Q: Which surface of the target, an archaeal endonuclease, does this nanobody cover?

Target: MAFFVYMLRCSDGSLYTGYTSDLRRRLEEHKNGRGSRYVRSRLPVYLVHVEGFTRRKDAMKREREIKKLSRKQKKRLAGS

Starting nanobody: EVQLAESGGGLVEPGGSLRLSCAASGRISNIFLLGWGRQAPGKQRELVATIFSGGRTSYVDSVKGRFTISRDNAKNTVYLQMNSLKPEDTAVYYCNAYLIRGRFEVGDSWGQGTQVTVSS

A model of the two together, with the target as the first chain:
């Protein structure tokens, strides 16, 4: 099973970082307003970055790393 | 669509080594993760190693230190170097790719598989 860290660009220009073991399902939840409160209030959103891992702990560590990045650093990830 | 073609499987003695190759072709520009899964008789397929497009690798504990995943971006080929093979590694090994299909859509693709048999 793969684990994913992803970034969404929100309607206000902000970048949301999330983690999931089922990327297809989680993106559908966000798209339909059943995701996090942060994302629900900022629809529409778009997938702009994704990374995959074989272990849950590696994905969780990466999610924490990305959340600590500056807005400029996150934009660089989303644009790369 | 993405096509994945595995090679390099075979019969090897315990403690031996094999190198698997997987060539990716087709609509490969959207691939963000390449990997290897395996399915032993009577078991579910498990993903054992992955390599992210930026080079980061990940392994399950049962193969860590023995298997090495790598890629050659010029050839669009991913490799699995398997050392210190054990009978428990006997399985069909499948190449796997995850790709972005749209703004909200991701998908995956699997190869046809290559048999690895480890027995004395």
């Amino acid at each position: 099973m793969a684990f994913f860290v992803y970034m969404l660009r929100c309607s206000d220009g902000s970048l949301y970082t999330g983690y999931t073991s089922d990327l297809r399902r989680r993106l559908e939840e966000h798209k339909n307003g059943r995701g996090s409160r942060y994302v629900r209030s900022r629809l529409p959103v778009y997938l702009v970055h994704v990374e995959g891992f074989t272990r849950r702990k590696d994905a969780m560590k990466r999610e924490r790393e990305i959340k600590k990045l500056s807005r400029k650093q996150k934009k660089r990830l989303a644009g790369s | 669509e993405v096509q994945l073609a595995e090679s390099g499987g075979g019969l090897v003695e315990p403690g031996g080594s094999l190198r698997l190759s997987c060539a990716a072709s087709g609509r490969i520009s959207n691939i963000f993760l390449l990997g290897w899964g395996r399915q032993a008789p009577g078991k579910q397929r498990e993903l054992v190693a992955t390599i992210f497009s930026g080079g980061r690798t990940s392994y399950v504990d049962s193969v860590k230190g023995r298997f090495t995943i790598s890629r050659d971006n010029a050839k669009n080929t991913v490799y699995l170097q398997m050392n210190s093979l054990k009978p428990e590694d006997t399985a069909v090994y499948y190449c796997n790719a995850y790709l972005i299909r749209g703004r909200f859509e991701v998908g995956d693709s699997w190869g046809q598989g290559t048999q690895v048999t480890v027995s004395s």

A: It covers the target's strands from Tyr46 to Phe53, the following loop, Phe4 and nearby helix residues. All structures and outcomes here are computed predictions, with no assay behind them. Numbering is sequential along each chain and follows no antibody scheme.

Q: What does Val106Phe in CDR3 do?

A: It ranks about the same, so the baseline, the best design so far, stays. Both residues touch target Leu23 and Arg24 and hydrogen-bond to Arg24 through their backbone, but the larger ring loses target Leu27.

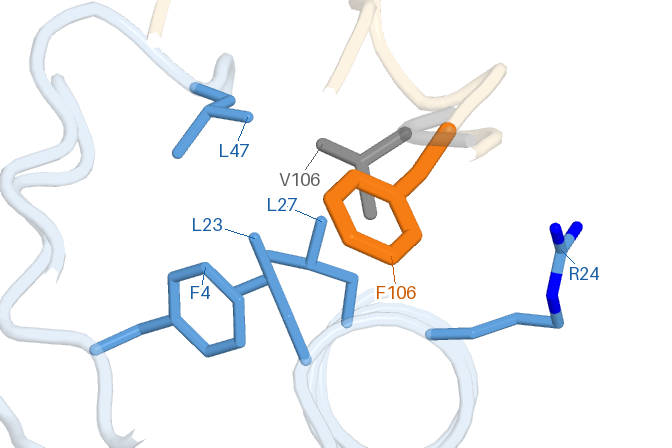
Val106Phe near target Leu23, Arg24 and Leu27, with the old side chain gray, the new one orange and target residues blue. These views use one predicted model apiece and draw its polar contacts as dashes; some don't hold up in repeat predictions, and the text doesn't count them.

Q: And Leu33Thr in CDR1?

A: It is predicted to bind better and becomes the baseline. Threonine still rests against target Gly52 and adds a hydrogen bond to its backbone. Glycine leaves the main chain accessible, which probably suits a short polar partner.

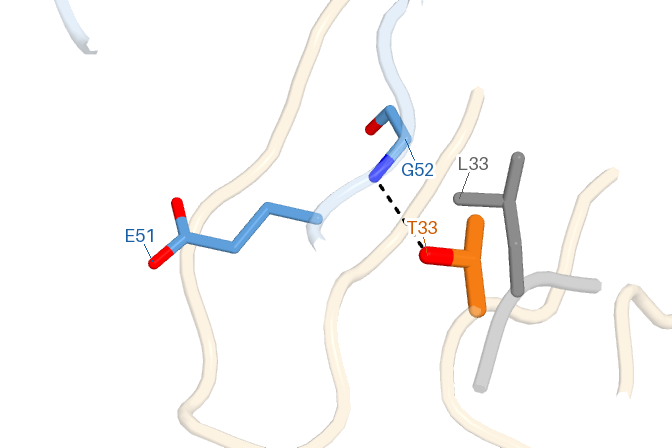
Leu33Thr beside target Glu51 and Gly52.

Q: What about Thr33His with Thr50Leu, Phe52Ile and Tyr59Asn in CDR2?

A: This step ranks far worse, and no reliable complex emerges. It removes both threonine hydroxyls from beside target Gly52, whose backbone they bonded to. That is a plausible cost, though no swap can be blamed individually.

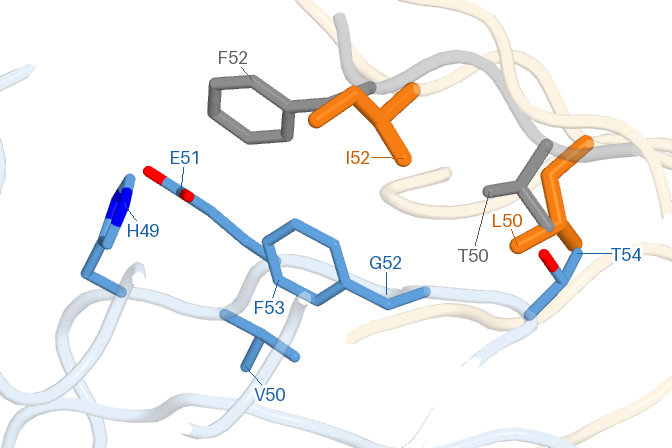
Thr50Leu and Phe52Ile along target His49 to Thr54.

Q: How does Arg56Leu in CDR2 fare?

A: It underperforms badly in silico. Arginine formed a salt bridge with target Glu51 and lay against Phe53 and Arg62. This particular baseline may depend on that bridge, but leucine's placement is too uncertain to tell.

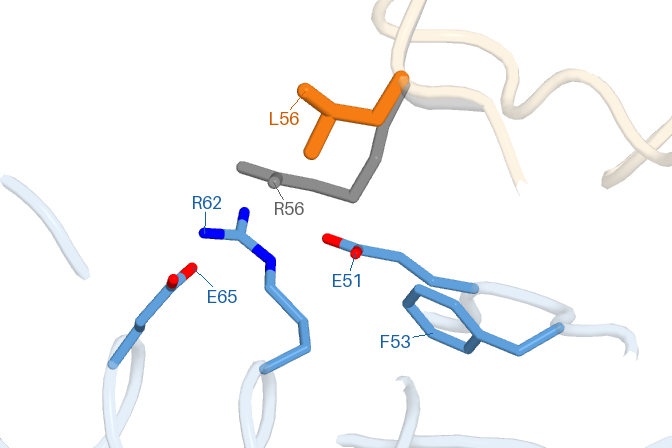
Arg56Leu, laid onto the earlier design's pose, near target Glu51, Phe53 and Arg62.

Q: And Thr50Pro, Phe52Tyr, Tyr59His and Arg103Trp together?

A: The variant is expected to be a far weaker binder, with no dependable pose. Proline cannot reproduce binder Thr50's hydrogen bond to target Gly52. The other swaps alter residues that met target His49, Glu51, Thr54 and Leu47, so the cause stays open.

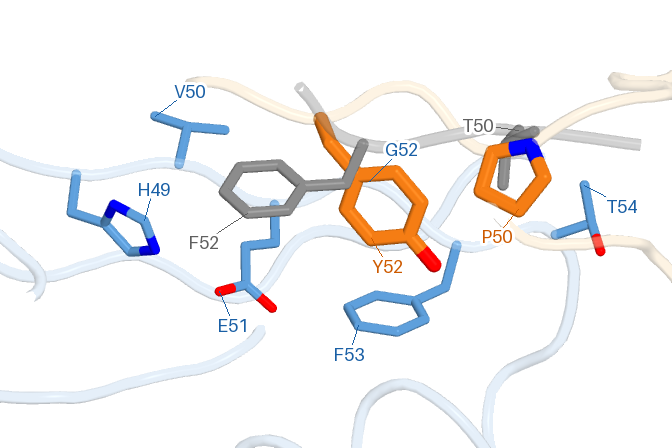
Phe52Tyr and Thr50Pro along target His49 to Thr54.

Q: What happens with Phe52Thr alone?

A: It is predicted to bind far better and is carried forward. The ring touched target His49 and Glu51, while threonine touches only Glu51. Binder Phe32 now reaches that glutamate too, and binder Arg56 loses its salt bridge to it. A smaller residue may let the loops settle, although the contacts hardly explain so large a gain.

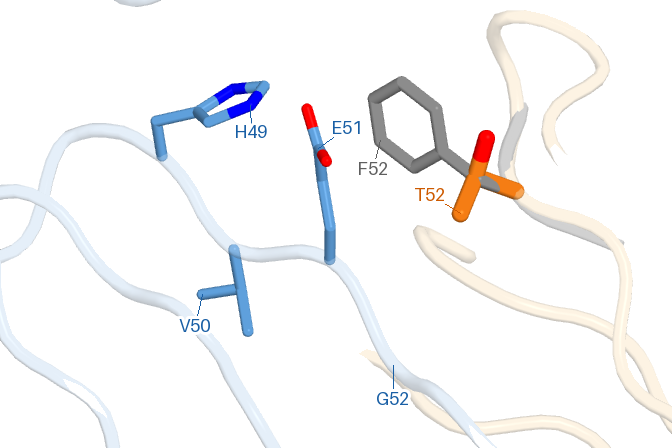
Phe52Thr near target His49 and Glu51.

Q: Does Glu105Asp in CDR3 matter?

A: The ranking is essentially unchanged, and so is the baseline. Neither acidic side chain holds a steady contact with the target.

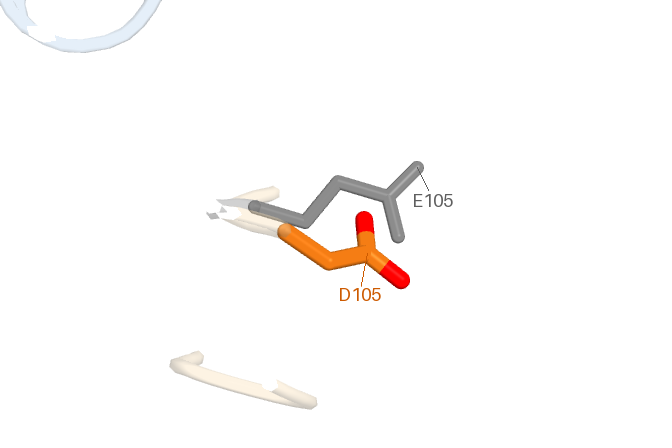
Glu105Asp, with no target residue close enough to draw.

Q: What of Phe32Trp in CDR1 with Gly107Asp in CDR3?

A: The pair is predicted to destabilize the complex greatly. Aspartate gains a salt bridge with target Arg24, but binder Val106 stops packing there. Tryptophan keeps target Val50 while losing Phe4 and Glu51, perhaps because it fits the site poorly.

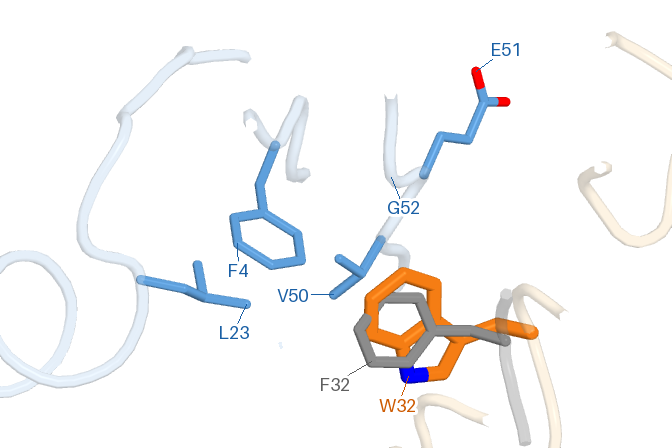
Phe32Trp near target Phe4, Val50 and Glu51.

Q: How about Ser58Pro, Ile100Leu, Val106Ile and Gly107Lys?

A: They rank far worse, and the binder cannot be placed with confidence. Its Ser58 hydrogen-bonded to target Thr54 and Asp58, and proline has no donor to offer. The CDR3 swaps might also disturb packing on target Leu23, Leu27, Leu47 and Val50.

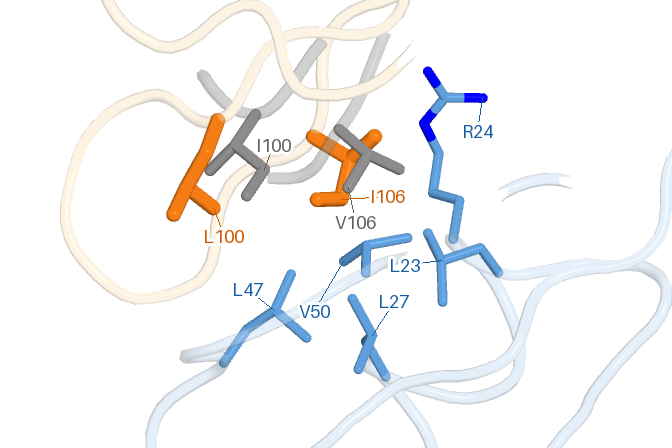
Val106Ile and Ile100Leu near target Leu23, Leu27, Leu47 and Val50.

Q: And Arg103Asn in CDR3?

A: It performs on a par in silico and is not kept. Asparagine loses the hydrogen bond to target Tyr46 but still leans on it and bonds to the backbone of target Leu47. The positive charge seems dispensable.

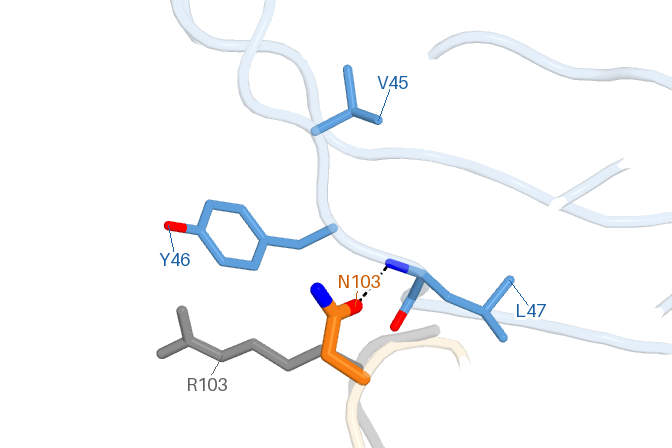
Arg103Asn beside target Val45, Tyr46 and Leu47.

Q: What comes of Arg56Ile, Tyr98Phe, Ile100Phe and Arg103Pro?

A: This step outperforms the baseline in silico, and all four swaps are kept. Isoleucine lies against target Phe53 and Arg62, removing a positive charge from beside that arginine. The phenylalanines retain their predecessors' contacts, 98 with target Ala2 and Phe4, and 100 with target Leu47 and Val50. Proline gives up hydrogen bonds to target Tyr46 and Leu47. Reduced repulsion may help, but no swap is isolated.

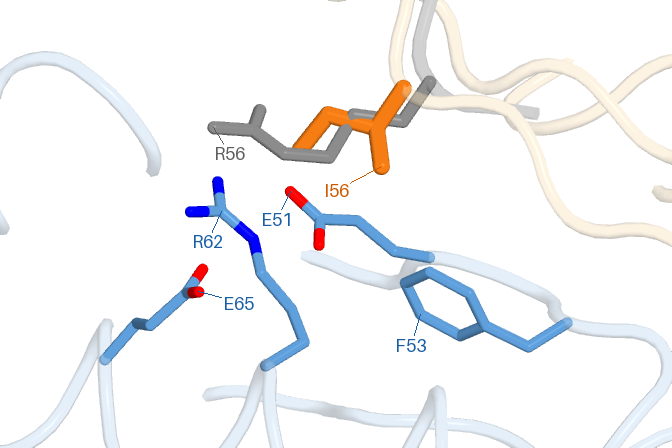
Arg56Ile near target Glu51, Phe53 and Arg62.

Q: And Tyr59Ala, Phe100Asp, Pro103Gly and Phe104Pro?

A: They are predicted to bind far worse, leaving no trustworthy pose. Aspartate puts charge where a ring covered target Leu47 and Val50, and position 104 loses the ring that met target Leu8, Leu27, Val45 and Tyr46. Lost hydrophobic packing is a likely contributor.

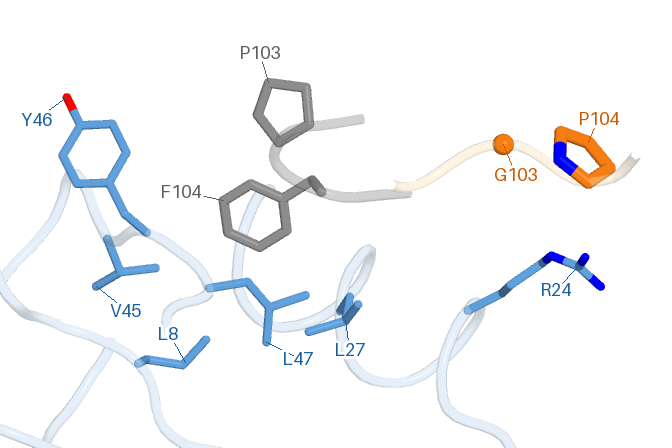
Phe104Pro and Pro103Gly, laid onto the earlier design's pose, near target Leu8, Leu27 and Val45 to Leu47.

Q: What does Glu105Asp do on this baseline?

A: Again it ranks level and is left out. Aspartate now forms a salt bridge with target Arg24, while binder Phe104 loses target Leu8. Surface ion pairs often yield little because water competes for both charges.

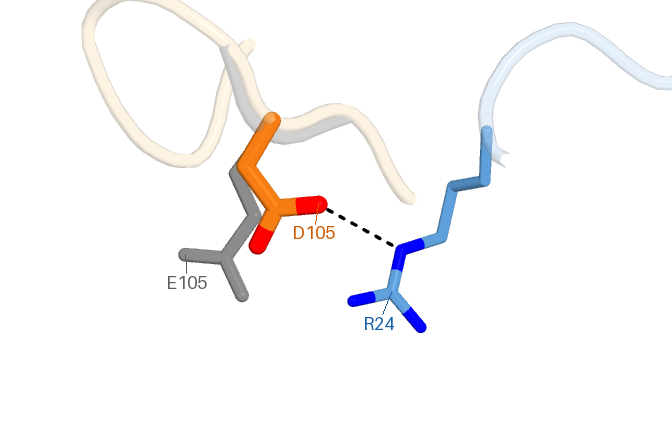
Glu105Asp beside target Arg24.

Q: How do Phe32Ile, Phe104Trp, Val106Ile and Gly107Asn fare?

A: They underperform heavily in silico. Asparagine hydrogen-bonds to target Arg24, tryptophan trades target Leu8 and Tyr46 for Lys31, and position 106 keeps its contacts. Binder Ile32 misses target Phe4, however, and binder Phe98 and Phe100 lose target Ala2 and Val50, respectively, suggesting a loosened hydrophobic cluster.

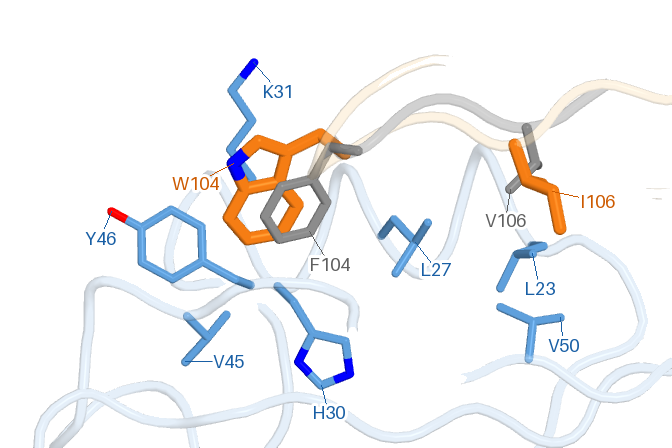
Phe104Trp and Val106Ile near target Leu23, Leu27, Lys31 and Val45.

Q: What about Ile56Leu?

A: Predicted binding is about the same, so isoleucine stays. Leucine keeps target Arg62 but loses Phe53. Its earlier failure therefore seems to depend on context: then it replaced an arginine bridged to target Glu51, a bridge that disappeared with Phe52Thr.

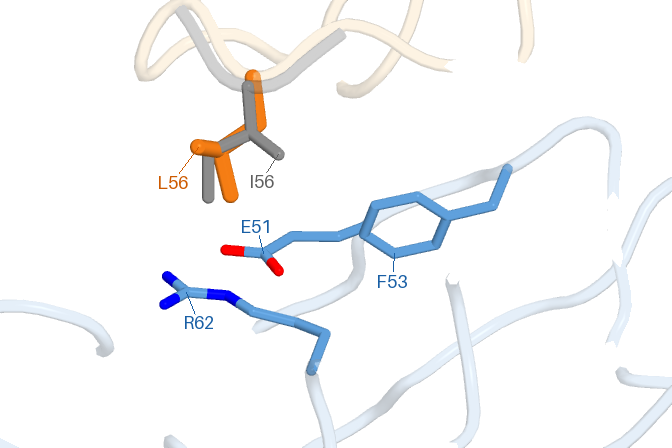
Ile56Leu near target Glu51, Phe53 and Arg62.

Q: And Tyr59Phe in CDR2?

A: It ranks alongside the baseline and is not adopted. Both residues hydrogen-bond to target Thr54 and Arg55 through their backbone, which presumably makes the hydroxyl unnecessary.

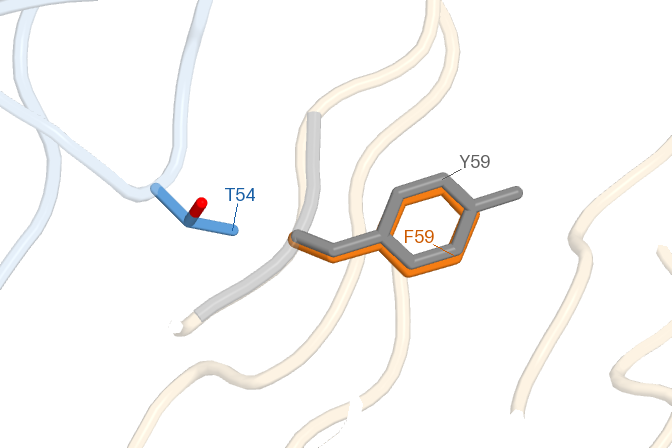
Tyr59Phe beside target Thr54.

Q: What does Thr33Ser do?

A: It is expected to make a far weaker binder. Serine only grazes target Gly52 and loses the hydrogen bond despite having a hydroxyl, while binder Phe104 loses target Leu8. Threonine's methyl group probably adds packing and holds the hydroxyl in position.

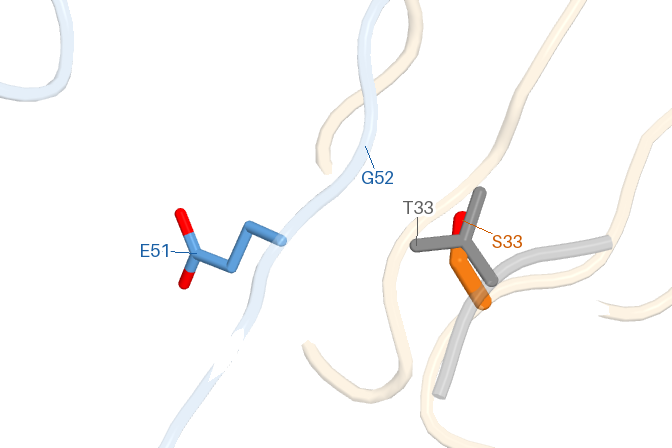
Thr33Ser beside target Glu51 and Gly52.

Q: And Phe32Met?

A: It is predicted to destabilize the complex severely. Methionine keeps target Val50 but misses Phe4, as tryptophan and isoleucine did. Binder Phe98 shifts from target Ala2 to Leu23 and Val50, and binder Phe100 loses that valine. This single swap suggests that the phenyl ring organizes the cluster.

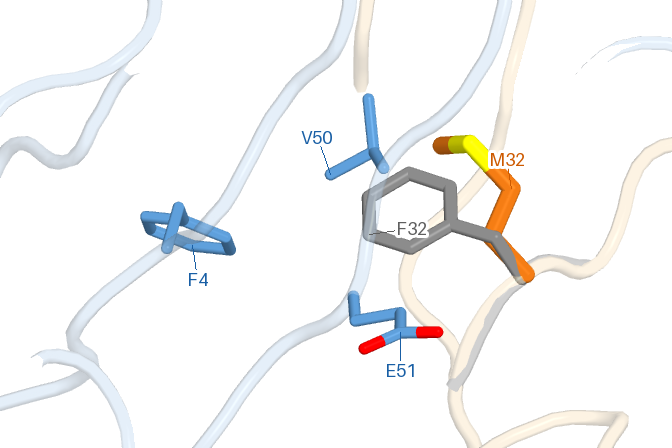
Phe32Met near target Phe4, Val50 and Glu51.

Q: What about Leu99Phe with Phe104Leu in CDR3?

A: The pair ranks better and joins the baseline. Position 99 has no stable target contact either way. Leucine keeps target Val45 and exchanges Leu8, Leu27 and Tyr46 for Lys31, while binder Pro103 gains packing on target Tyr46 and a backbone hydrogen bond with target Leu47. The loop may sit better, through either swap or both.

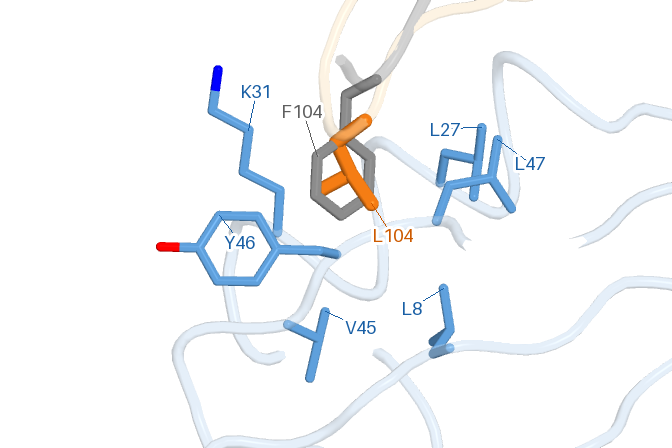
Phe104Leu near target Lys31, Val45, Tyr46 and Leu47.

Q: Which design is best overall?

A: That baseline, which is predicted to bind far better than the start. It carries Leu33Thr, Phe52Thr, Arg56Ile, Tyr98Phe, Leu99Phe, Ile100Phe, Arg103Pro and Phe104Leu.

Its sequence: EVQLAESGGGLVEPGGSLRLSCAASGRISNIFTLGWGRQAPGKQRELVATITSGGITSYVDSVKGRFTISRDNAKNTVYLQMNSLKPEDTAVYYCNAFFFRGPLEVGDSWGQGTQVTVSS

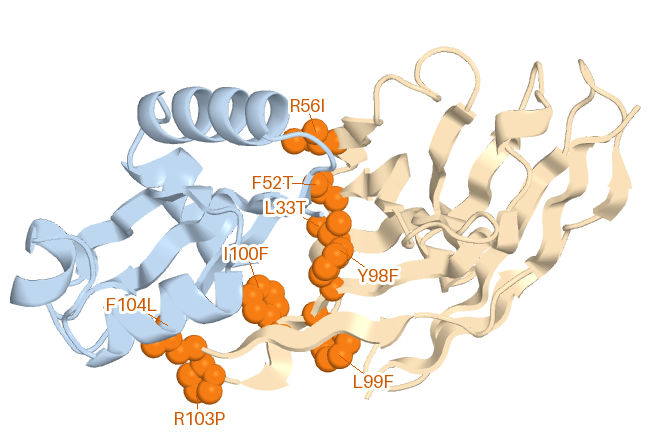
The whole final complex, with the target pale blue, the binder pale orange and side chains that differ from the start as orange spheres.

Q: So what does this target want from a binder?

A: Along target Gly52 to Thr54, the predictions favor small hydroxyl side chains: binder Thr33 and Thr50 bond to the glycine's backbone, and binder Ser58 to target Thr54 and Asp58. They prefer threonine to phenylalanine at binder position 52 and, with that in place, accept isoleucine or leucine at 56, facing target Arg62.

Over target Phe4, Leu47 and Val50, they favor phenylalanines at binder positions 32, 98 and 100, with the clearest evidence for 32. Binder Pro103, Leu104 and Val106 extend this nonpolar cover to target Tyr46, Val45 and the helix bearing Leu23.

The predictions argue against replacing binder Phe32 or Thr33, even with similar residues. Less certainly, they disfavor proline at 50 or 58 and aspartate at 100. Added salt bridges to target Arg24 come with no predicted gain.